The surface at issue on this target, an HNH endonuclease signature motif containing protein from Rhodococcus, mixes greasy side chains with carboxylates and backbone polar groups. A nanobody has to cover the former without stripping water from the latter and leaving them unpaired.

Target sequence: MTRISTVEDRFFDKLSESSTGCWRWIARRDRDGYGQFRVNRRTVVAHRWAYEFLVGEIPEGLVLDHLCRERSCVNPFHLDPVTVAENVRRAQRPDLLTHCANRHPWTPESLYLPPRGGRVCRLCNRRRRGRQAAPS

Starting nanobody: QVQLVESGGGLVRPGGSLRLSCAASGSIISNYDVGWYRQAPGKQRELVARITMYGGIEYADSVKGRFTISRDNAKNAVYLQMNSLKPEDTAVYYCNAIYLGSPGERYWGQGTQVTVSS

In silico complex, binder last:
């Protein structure tokens, strides 16, 4: 069978999976360590392209937090769209790959994957929603 | 290891409809991003529609409003409903699955021919 080559085939050819589950970009990176990917004669940021292709649109005003803290990682499970304020708060939690922000482990019962991407903890989300209703 | 089998292709007149099926075995299809691609003779393969494991859906501009992708977890399958078919939709249609947990787990079906002709 003749191999069918797509943009995503070129994308997957430019990464190497690490023992921690990161998809490390092994092609050209910018000076900040982020991967660069060429699509339709344009250079795009590889992890943003990967997220939009494999998960969905990045909501306006949000940034992608690398939960693994590896700038060259393009694994969408290691990327979470968050506000800048939340990104700063999360810098103190290296365990977010395995647990939510309130230390509930990601399990089939706790993990919800909304259509717009990211991760929602069903246990944390219910309690957080109650707290947010209080503070005014 | 997921195995994908496409079905539902065939010959149809312009304006007609077909429903393609991508049946999965060996793994649960809802754990994958699934897409329909097509390749006409002499042309590059192009994305037609995708449904992510998050439930996000994307269509190529050329098929928006005419094609609908859906997933049926009970039947472990993904479907492409193709309405208002045009001769330019003639192609081999391929199902593709990408496992987000491992970049080496990308799978293709064998393809199903769709021919739109008077």
């Amino acid at each position: 069978m003749t191999r069918i080559s797509t943009v995503e085939d070129r994308f997957f050819d430019k990464l190497s999976e690490s023992s921690t589950g990161c998809w490390r970009w092994i092609a050209r990176r910018d000076r900040d360590g982020y991967g660069q990917f060429r699509v339709n004669r344009r250079t795009v940021v590889a992890h943003r392209w990967a997220y939009e292709f494999l998960v969905g649109e990045i909501p306006e005003g949000l940034v992608l937090d690398h939960l693994c803290r590896e700038r060259s990682c393009v694994n969408p499970f290691h990327l979470d769209p968050v506000t800048v304020a939340e990104n700063v708060r999360r810098a103190q939690r290296p365990d977010l790959l395995t647990h939510c922000a309130n230390r509930h482990p990601w399990t089939p019962e706790s993990l919800y994957l909304p259509p717009r991407g990211g991760r929602v903890c069903r246990l944390c989300n219910r309690r957080r929603r109650g707290r947010q209703a209080a503070p005014s | 290891q997921v195995q994908l089998v496409e079905s539902g292709g065939g010959l149809v007149r312009p304006g007609g409809s077909l429903r393609l099926s991508c049946a999965a075995s060996g793994s649960i299809i809802s754990n994958y991003d699934v897409g329909w691609y097509r390749q006409a003779p002499g042309k590059q393969r192009e994305l037609v529609a995708r449904i992510t494991m998050y439930g996000g859906i994307e269509y190529a501009d050329s098929v928006k409003g005419r094609f609908t992708i859906s997933r049926d977890n009970a039947k472990n399958a993904v479907y492409l409903q193709m309405n208002s078919l045009k001769p330019e939709d003639t192609a081999v249609y391929y199902c593709n699955a990408i496992y987000l947990g491992s970049p080496g787990e990308r799978y293709w079906g064998q393809g199903t021919q769709v021919t739109v002709s008077s």

Every binding verdict here comes from evaluating the interface of a computed structure, and nothing is measured. Numbering is sequential along each chain and follows no antibody scheme. Each trial alters the parent sequence, meaning the best design so far, and is compared with it. The starting nanobody has no reliably modelled position on the target.

## Trial 1: position 101

G101→D, in CDR3, is predicted to weaken binding. Aspartate adds charge and restricts a flexible backbone, but neither version docks convincingly, so contacts cannot explain the drop. The parent sequence stands.

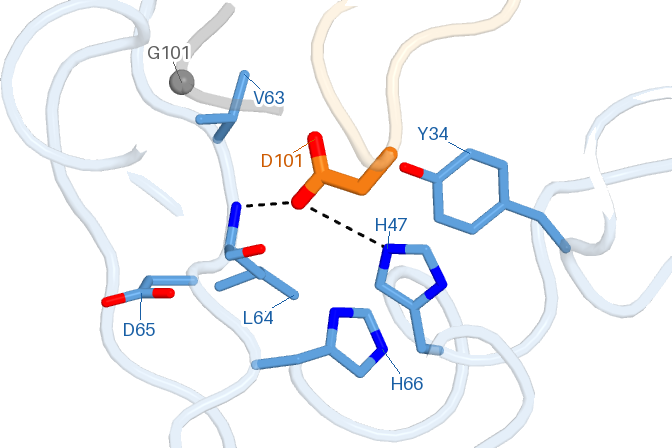
G101→D near target Y34, H47 and V63 to H66, with the old binder laid onto the new pose; in close-ups the old side chain is gray, the new one orange and target residues blue. Here and below, any dashes link polar atoms that lie close in one sampled model; some don't hold up in repeat predictions, and the text doesn't count them.

## Trial 2: position 54

Y54→N, in CDR2, is predicted to be harmful. A small amide offers much less surface to bury than an aromatic ring, though the placement is too uncertain to confirm that as the cause. Y54 stays.

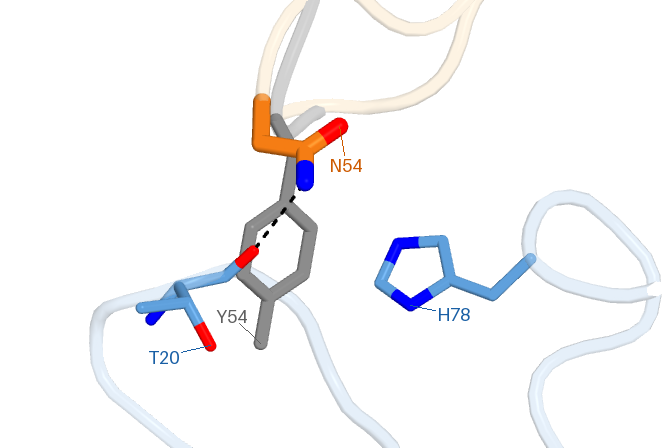
Y54→N near target T20 and H78, with the old binder laid onto the new pose.

## Trial 3: positions 100 and 101

With L100→S and G101→V, the nanobody is expected to be a weaker binder. CDR3 loses a hydrophobic side chain and gains a branched one next door. No trustworthy interface emerges to apportion blame, and both swaps are dropped.

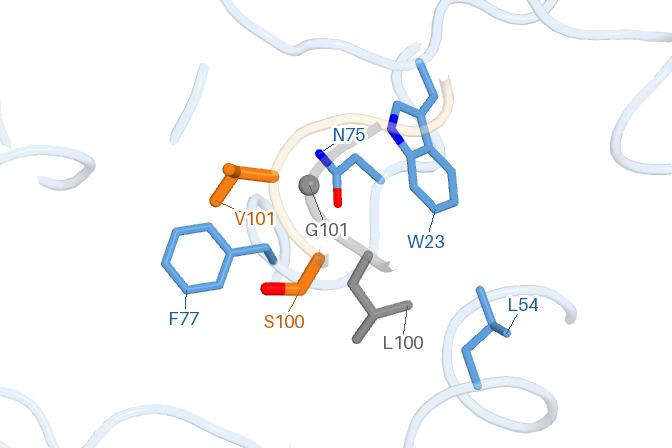
L100→S and G101→V with target W23, L54, N75 and F77.

## Trial 4: position 50

R50→N is predicted to diminish binding. This CDR2 position gives up a positive charge and a long reach, but the docking remains too doubtful to say which matters. Arginine is retained.

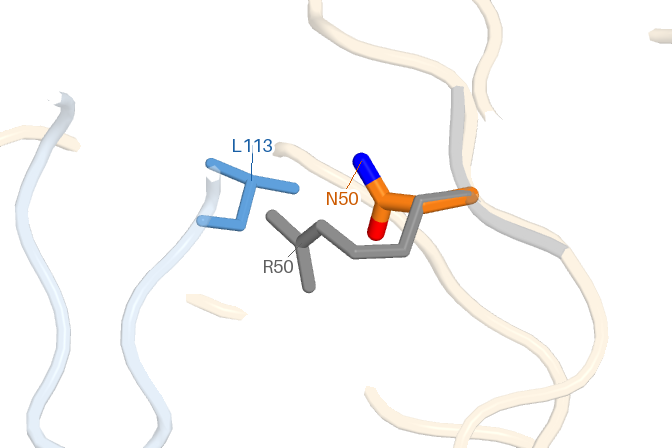
R50→N near target L113, with the old binder laid onto the new pose.

## Trial 5: positions 52 and 100

Together, T52→E and L100→I are predicted to weaken binding. One puts an acid into CDR2 and the other moves a CDR3 branch point closer to the backbone. There are no dependable contacts to interpret, and neither swap is kept.

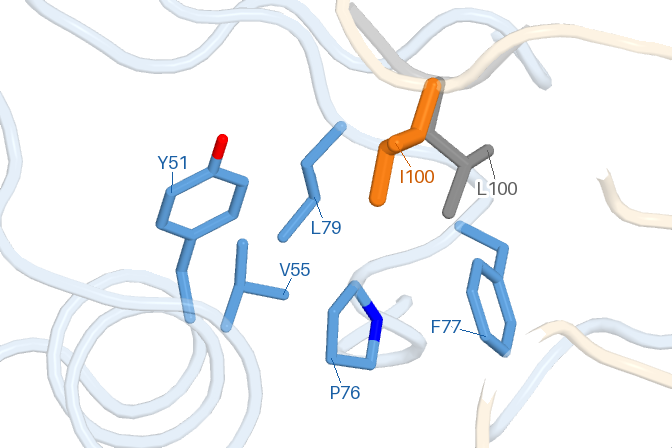
L100→I near target Y51, V55, P76, F77 and L79, with the old binder laid onto the new pose.

## Trial 6: position 100

L100→A is predicted to be harmful. Trimming leucine to a methyl group removes hydrophobic bulk, a plausible cost, although the nanobody still finds no settled position. The starting design remains the parent sequence.

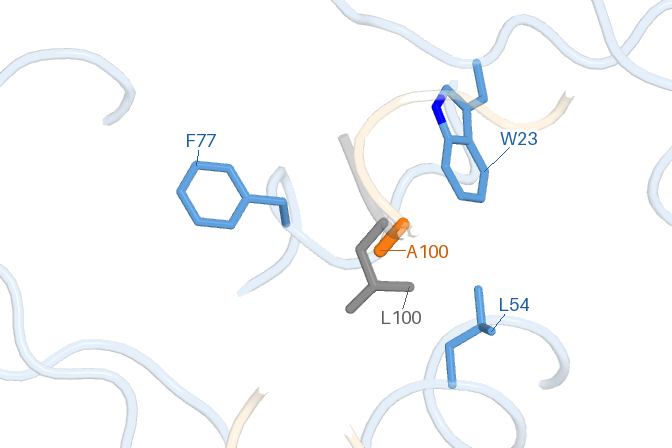
L100→A with target W23, L54 and F77.

## Trial 7: positions 33 and 104

D33→N and G104→P are jointly predicted to boost binding. A credible interface now appears: N33 in CDR1 hydrogen-bonds to the backbone of target L54, and P104 in CDR3 rests against target F12 and W23.

Asparagine can donate a hydrogen bond where charged aspartate cannot, while proline stiffens a loop and offers a nonpolar ring to aromatic neighbours. Either could drive the gain, and both enter the parent sequence.

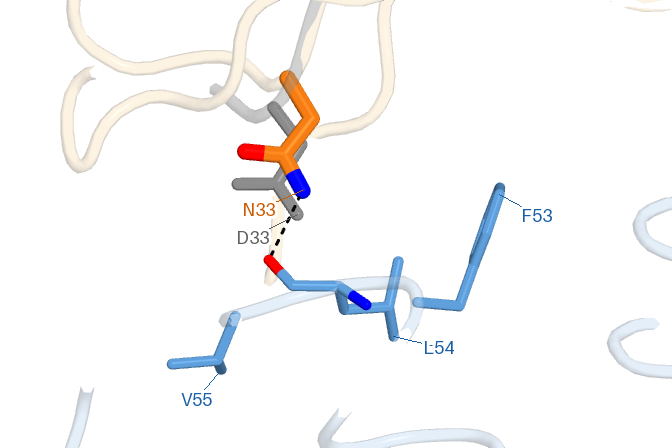
D33→N with target F53, L54 and V55.

## Trial 8: positions 52 and 54

Combining T52→S with Y54→N is predicted to weaken binding sharply. In the parent sequence, T52 grazes target L54 and V55, and Y54 lies against target V55 and L113. Both swaps remove nonpolar surface, which may be why the docking becomes unreliable. They are discarded.

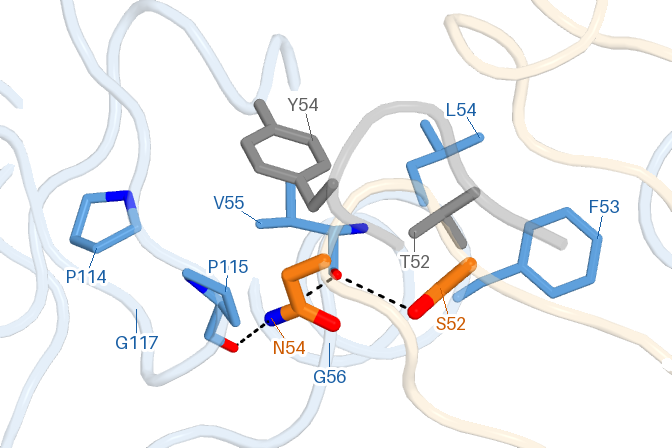
Y54→N and T52→S with target F53 to G56, P114, P115 and G117.

## Trial 9: positions 33 and 103

N33→Q with P103→V is expected to make a much weaker binder. N33 had bonded to the backbone of target L54 and P103 had leaned on target E17, but the variant has no convincing placement. The longer amide may overshoot, or CDR3 may miss proline's rigidity. Neither swap survives.

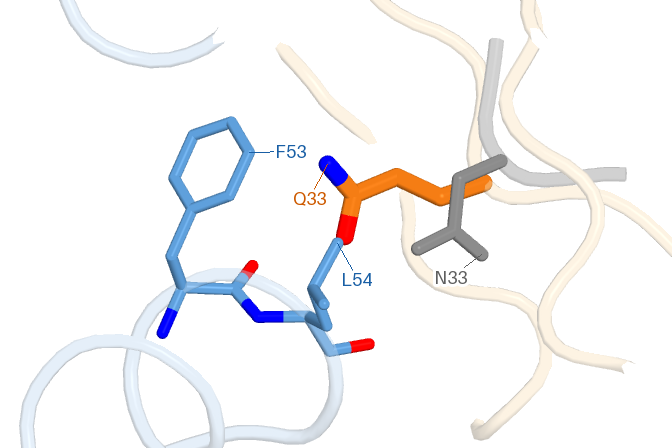
N33→Q with target F53 and L54.

## Trial 10: positions 50 and 54

R50→Y plus Y54→T is predicted to be very harmful. R50 had lain along target F53 and hydrogen-bonded to its backbone, while Y54 covered target V55 and L113. Tyrosine lacks arginine's flexible array of donors, and threonine is far smaller than the ring it replaces. Either might explain why the docking becomes uncertain, and the parent sequence is unchanged.

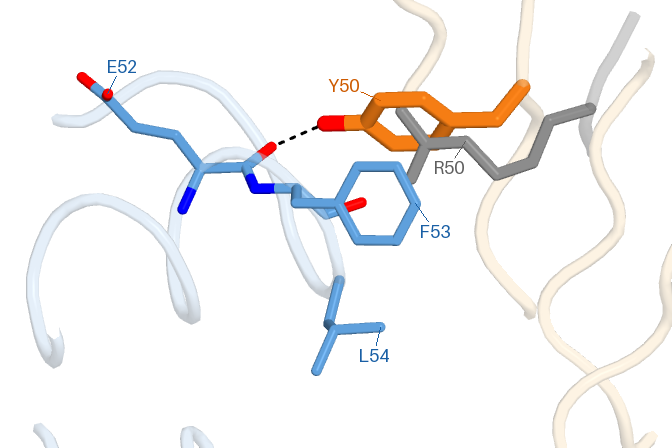
R50→Y with target E52, F53 and L54.

## Trial 11: position 54

Y54→H is predicted to diminish binding greatly. Tyrosine's contacts with target V55 and L113 give way to an unsettled model. Histidine is aromatic but smaller and more polar, which suggests that a ring alone does not satisfy these aliphatic neighbours. It is rejected.

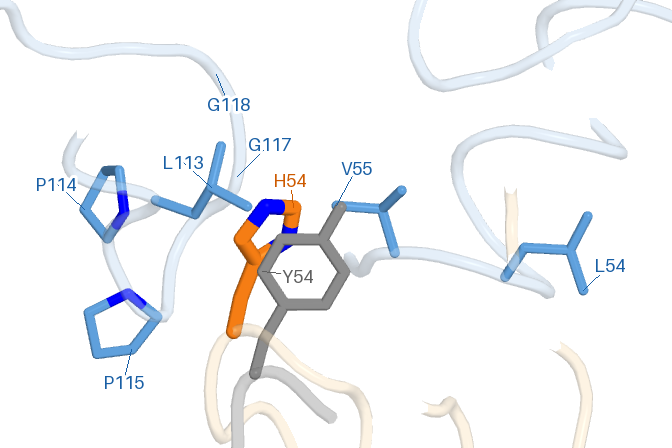
Y54→H with target L54, V55, L113 to P115, G117 and G118.

## Trial 12: position 54

Y54→F is predicted to strengthen binding greatly. Phenylalanine keeps the contacts with target V55 and L113 and adds target F77 and L111, while binder T52 settles more firmly against target L54.

Only a hydroxyl is removed, so the likely explanation is that the ring can now nestle among hydrophobic residues without burying a polar group. That also fits the poor showing of histidine and of the variants carrying asparagine or threonine. F54 joins the parent sequence.

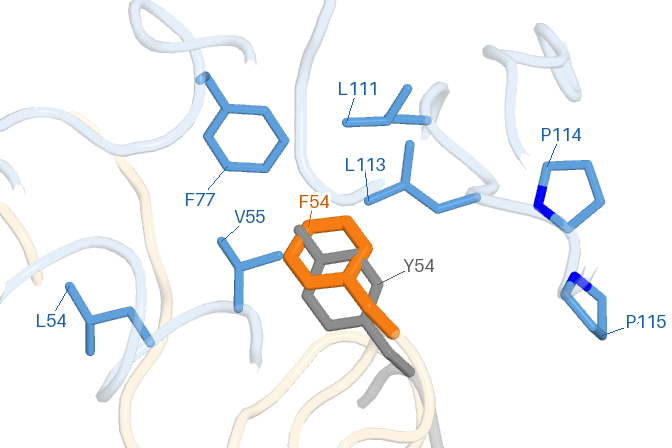
Y54→F with target L54, V55, F77, L111 and L113 to P115.

## Trial 13: positions 33 and 103

The pair N33→V and P103→N is predicted to weaken binding substantially. Valine touches target L54 but cannot replace the hydrogen bond to its backbone, and N103 only brushes target E17. Binder R50 also loses a hydrogen bond to the backbone of target E52, and binder R106 its salt bridge to target D13. The damage seems to spread across the interface, with neither swap isolated, and both are dropped.

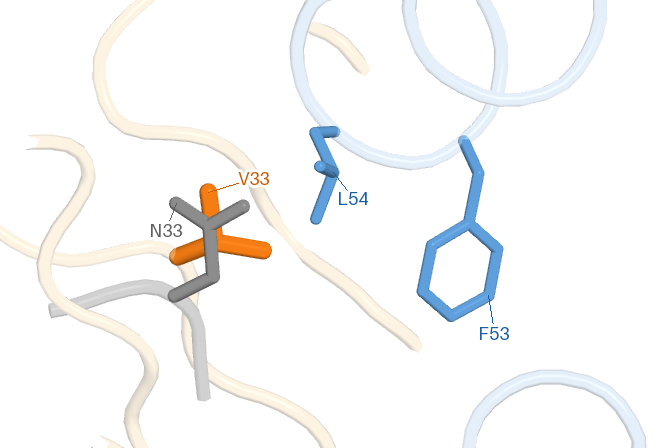
N33→V with target F53 and L54.

## Trial 14: positions 53 and 56

M53→I and G56→S, both in CDR2, are predicted to be helpful. Methionine's contact with target P108 is exchanged for a light touch of isoleucine on target F77. S56 skims target V55, as glycine did, and now target G56 too, while the salt bridge from binder R106 to target D13 disappears.

These contacts do not explain the gain, though less flexible residues might steady the loop. Both swaps pass into the parent sequence.

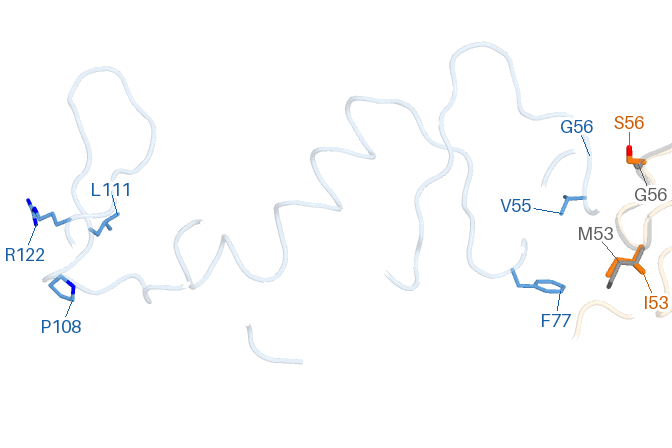
M53→I and G56→S with target V55, G56, F77, P108, L111 and R122.

## Trial 15: position 104

P104→R is predicted to be severely harmful. Proline had sat against target F12 and W23, and with arginine the nanobody can no longer be placed reliably. As a lone swap, this supports a real role for P104, probably through its compact ring, its hold on the loop's shape, or both. Proline stays.

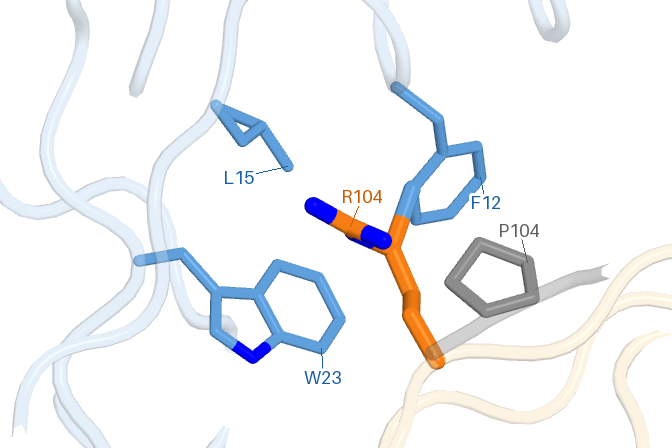
P104→R with target F12, L15 and W23.

## Trial 16: position 102

S102→G leaves what is expected to be a far weaker binder. Serine had touched target G21 and hydrogen-bonded to its backbone, whereas glycine merely grazes target E17 and W23. The backbone hydrogen bond from binder G101 to target W23 goes too, suggesting that serine holds this part of CDR3 in register. Closer contact between binder I53 and target F77 does not compensate, so S102 is kept.

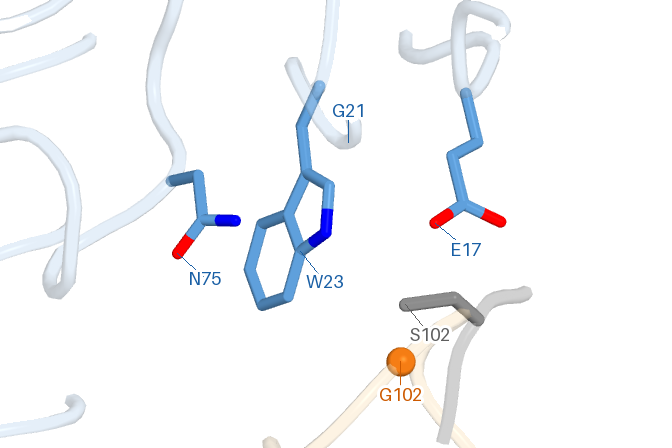
S102→G with target E17, G21, W23 and N75.

## Trial 17: position 53

I53→L is predicted to be harmless, with binding about the same. Leucine trades a faint contact with target F77 for a firmer one with target P108, while binder R50 loses its hydrogen bond to the backbone of target E52. The effects may cancel, and the parent sequence keeps I53.

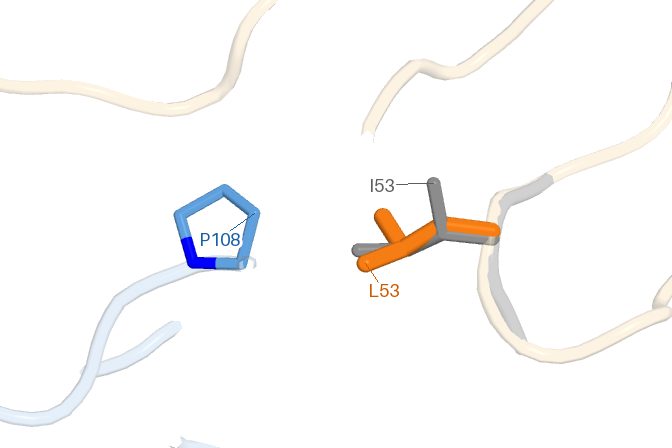
I53→L near target P108, with the old binder laid onto the new pose.

## What this target wants

The best design comes from trial 14 and carries D33→N, M53→I, Y54→F, G56→S and G104→P. It has a confidently modelled interface and is expected to be a much stronger binder than the starting nanobody.

Final nanobody: QVQLVESGGGLVRPGGSLRLSCAASGSIISNYNVGWYRQAPGKQRELVARITIFGSIEYADSVKGRFTISRDNAKNAVYLQMNSLKPEDTAVYYCNAIYLGSPPERYWGQGTQVTVSS

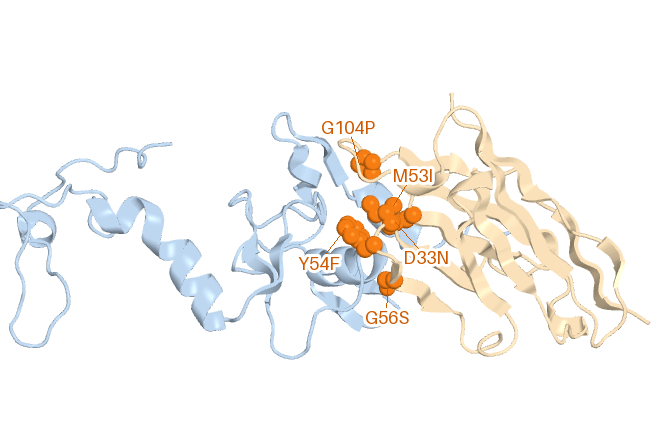
The whole final complex, with the target pale blue, the binder pale orange and side chains that differ from the start as orange spheres.

The predictions favor hydrophobic cover for two neighbouring patches. Around target L54, V55 and F77, that means phenylalanine at binder position 54, supported by T52 and L100. At target F12 and W23 it means proline at position 104, with binder I98 and R106 also against target F12.

They also favor hydrogen bonds to the target's backbone. Binder R50, N33 and T52 pair with the stretch from target E52 to V55, and binder S102 with target G21, while the backbone of binder G101 bonds to target W23. The evidence is cleanest for S102, since N33 and T52 change only alongside other swaps.

Other contacts are modelled but untested: binder R106 forms a salt bridge with target D9, and framework residues Y37, Q44 and R45 meet target I4, T6 and E8. Binder position 53 accepts isoleucine or leucine. The predictions argue against a polar or small side chain at binder position 54, arginine at 104, glycine at 102, and swaps that give up the backbone hydrogen bonds of N33 and R50 together.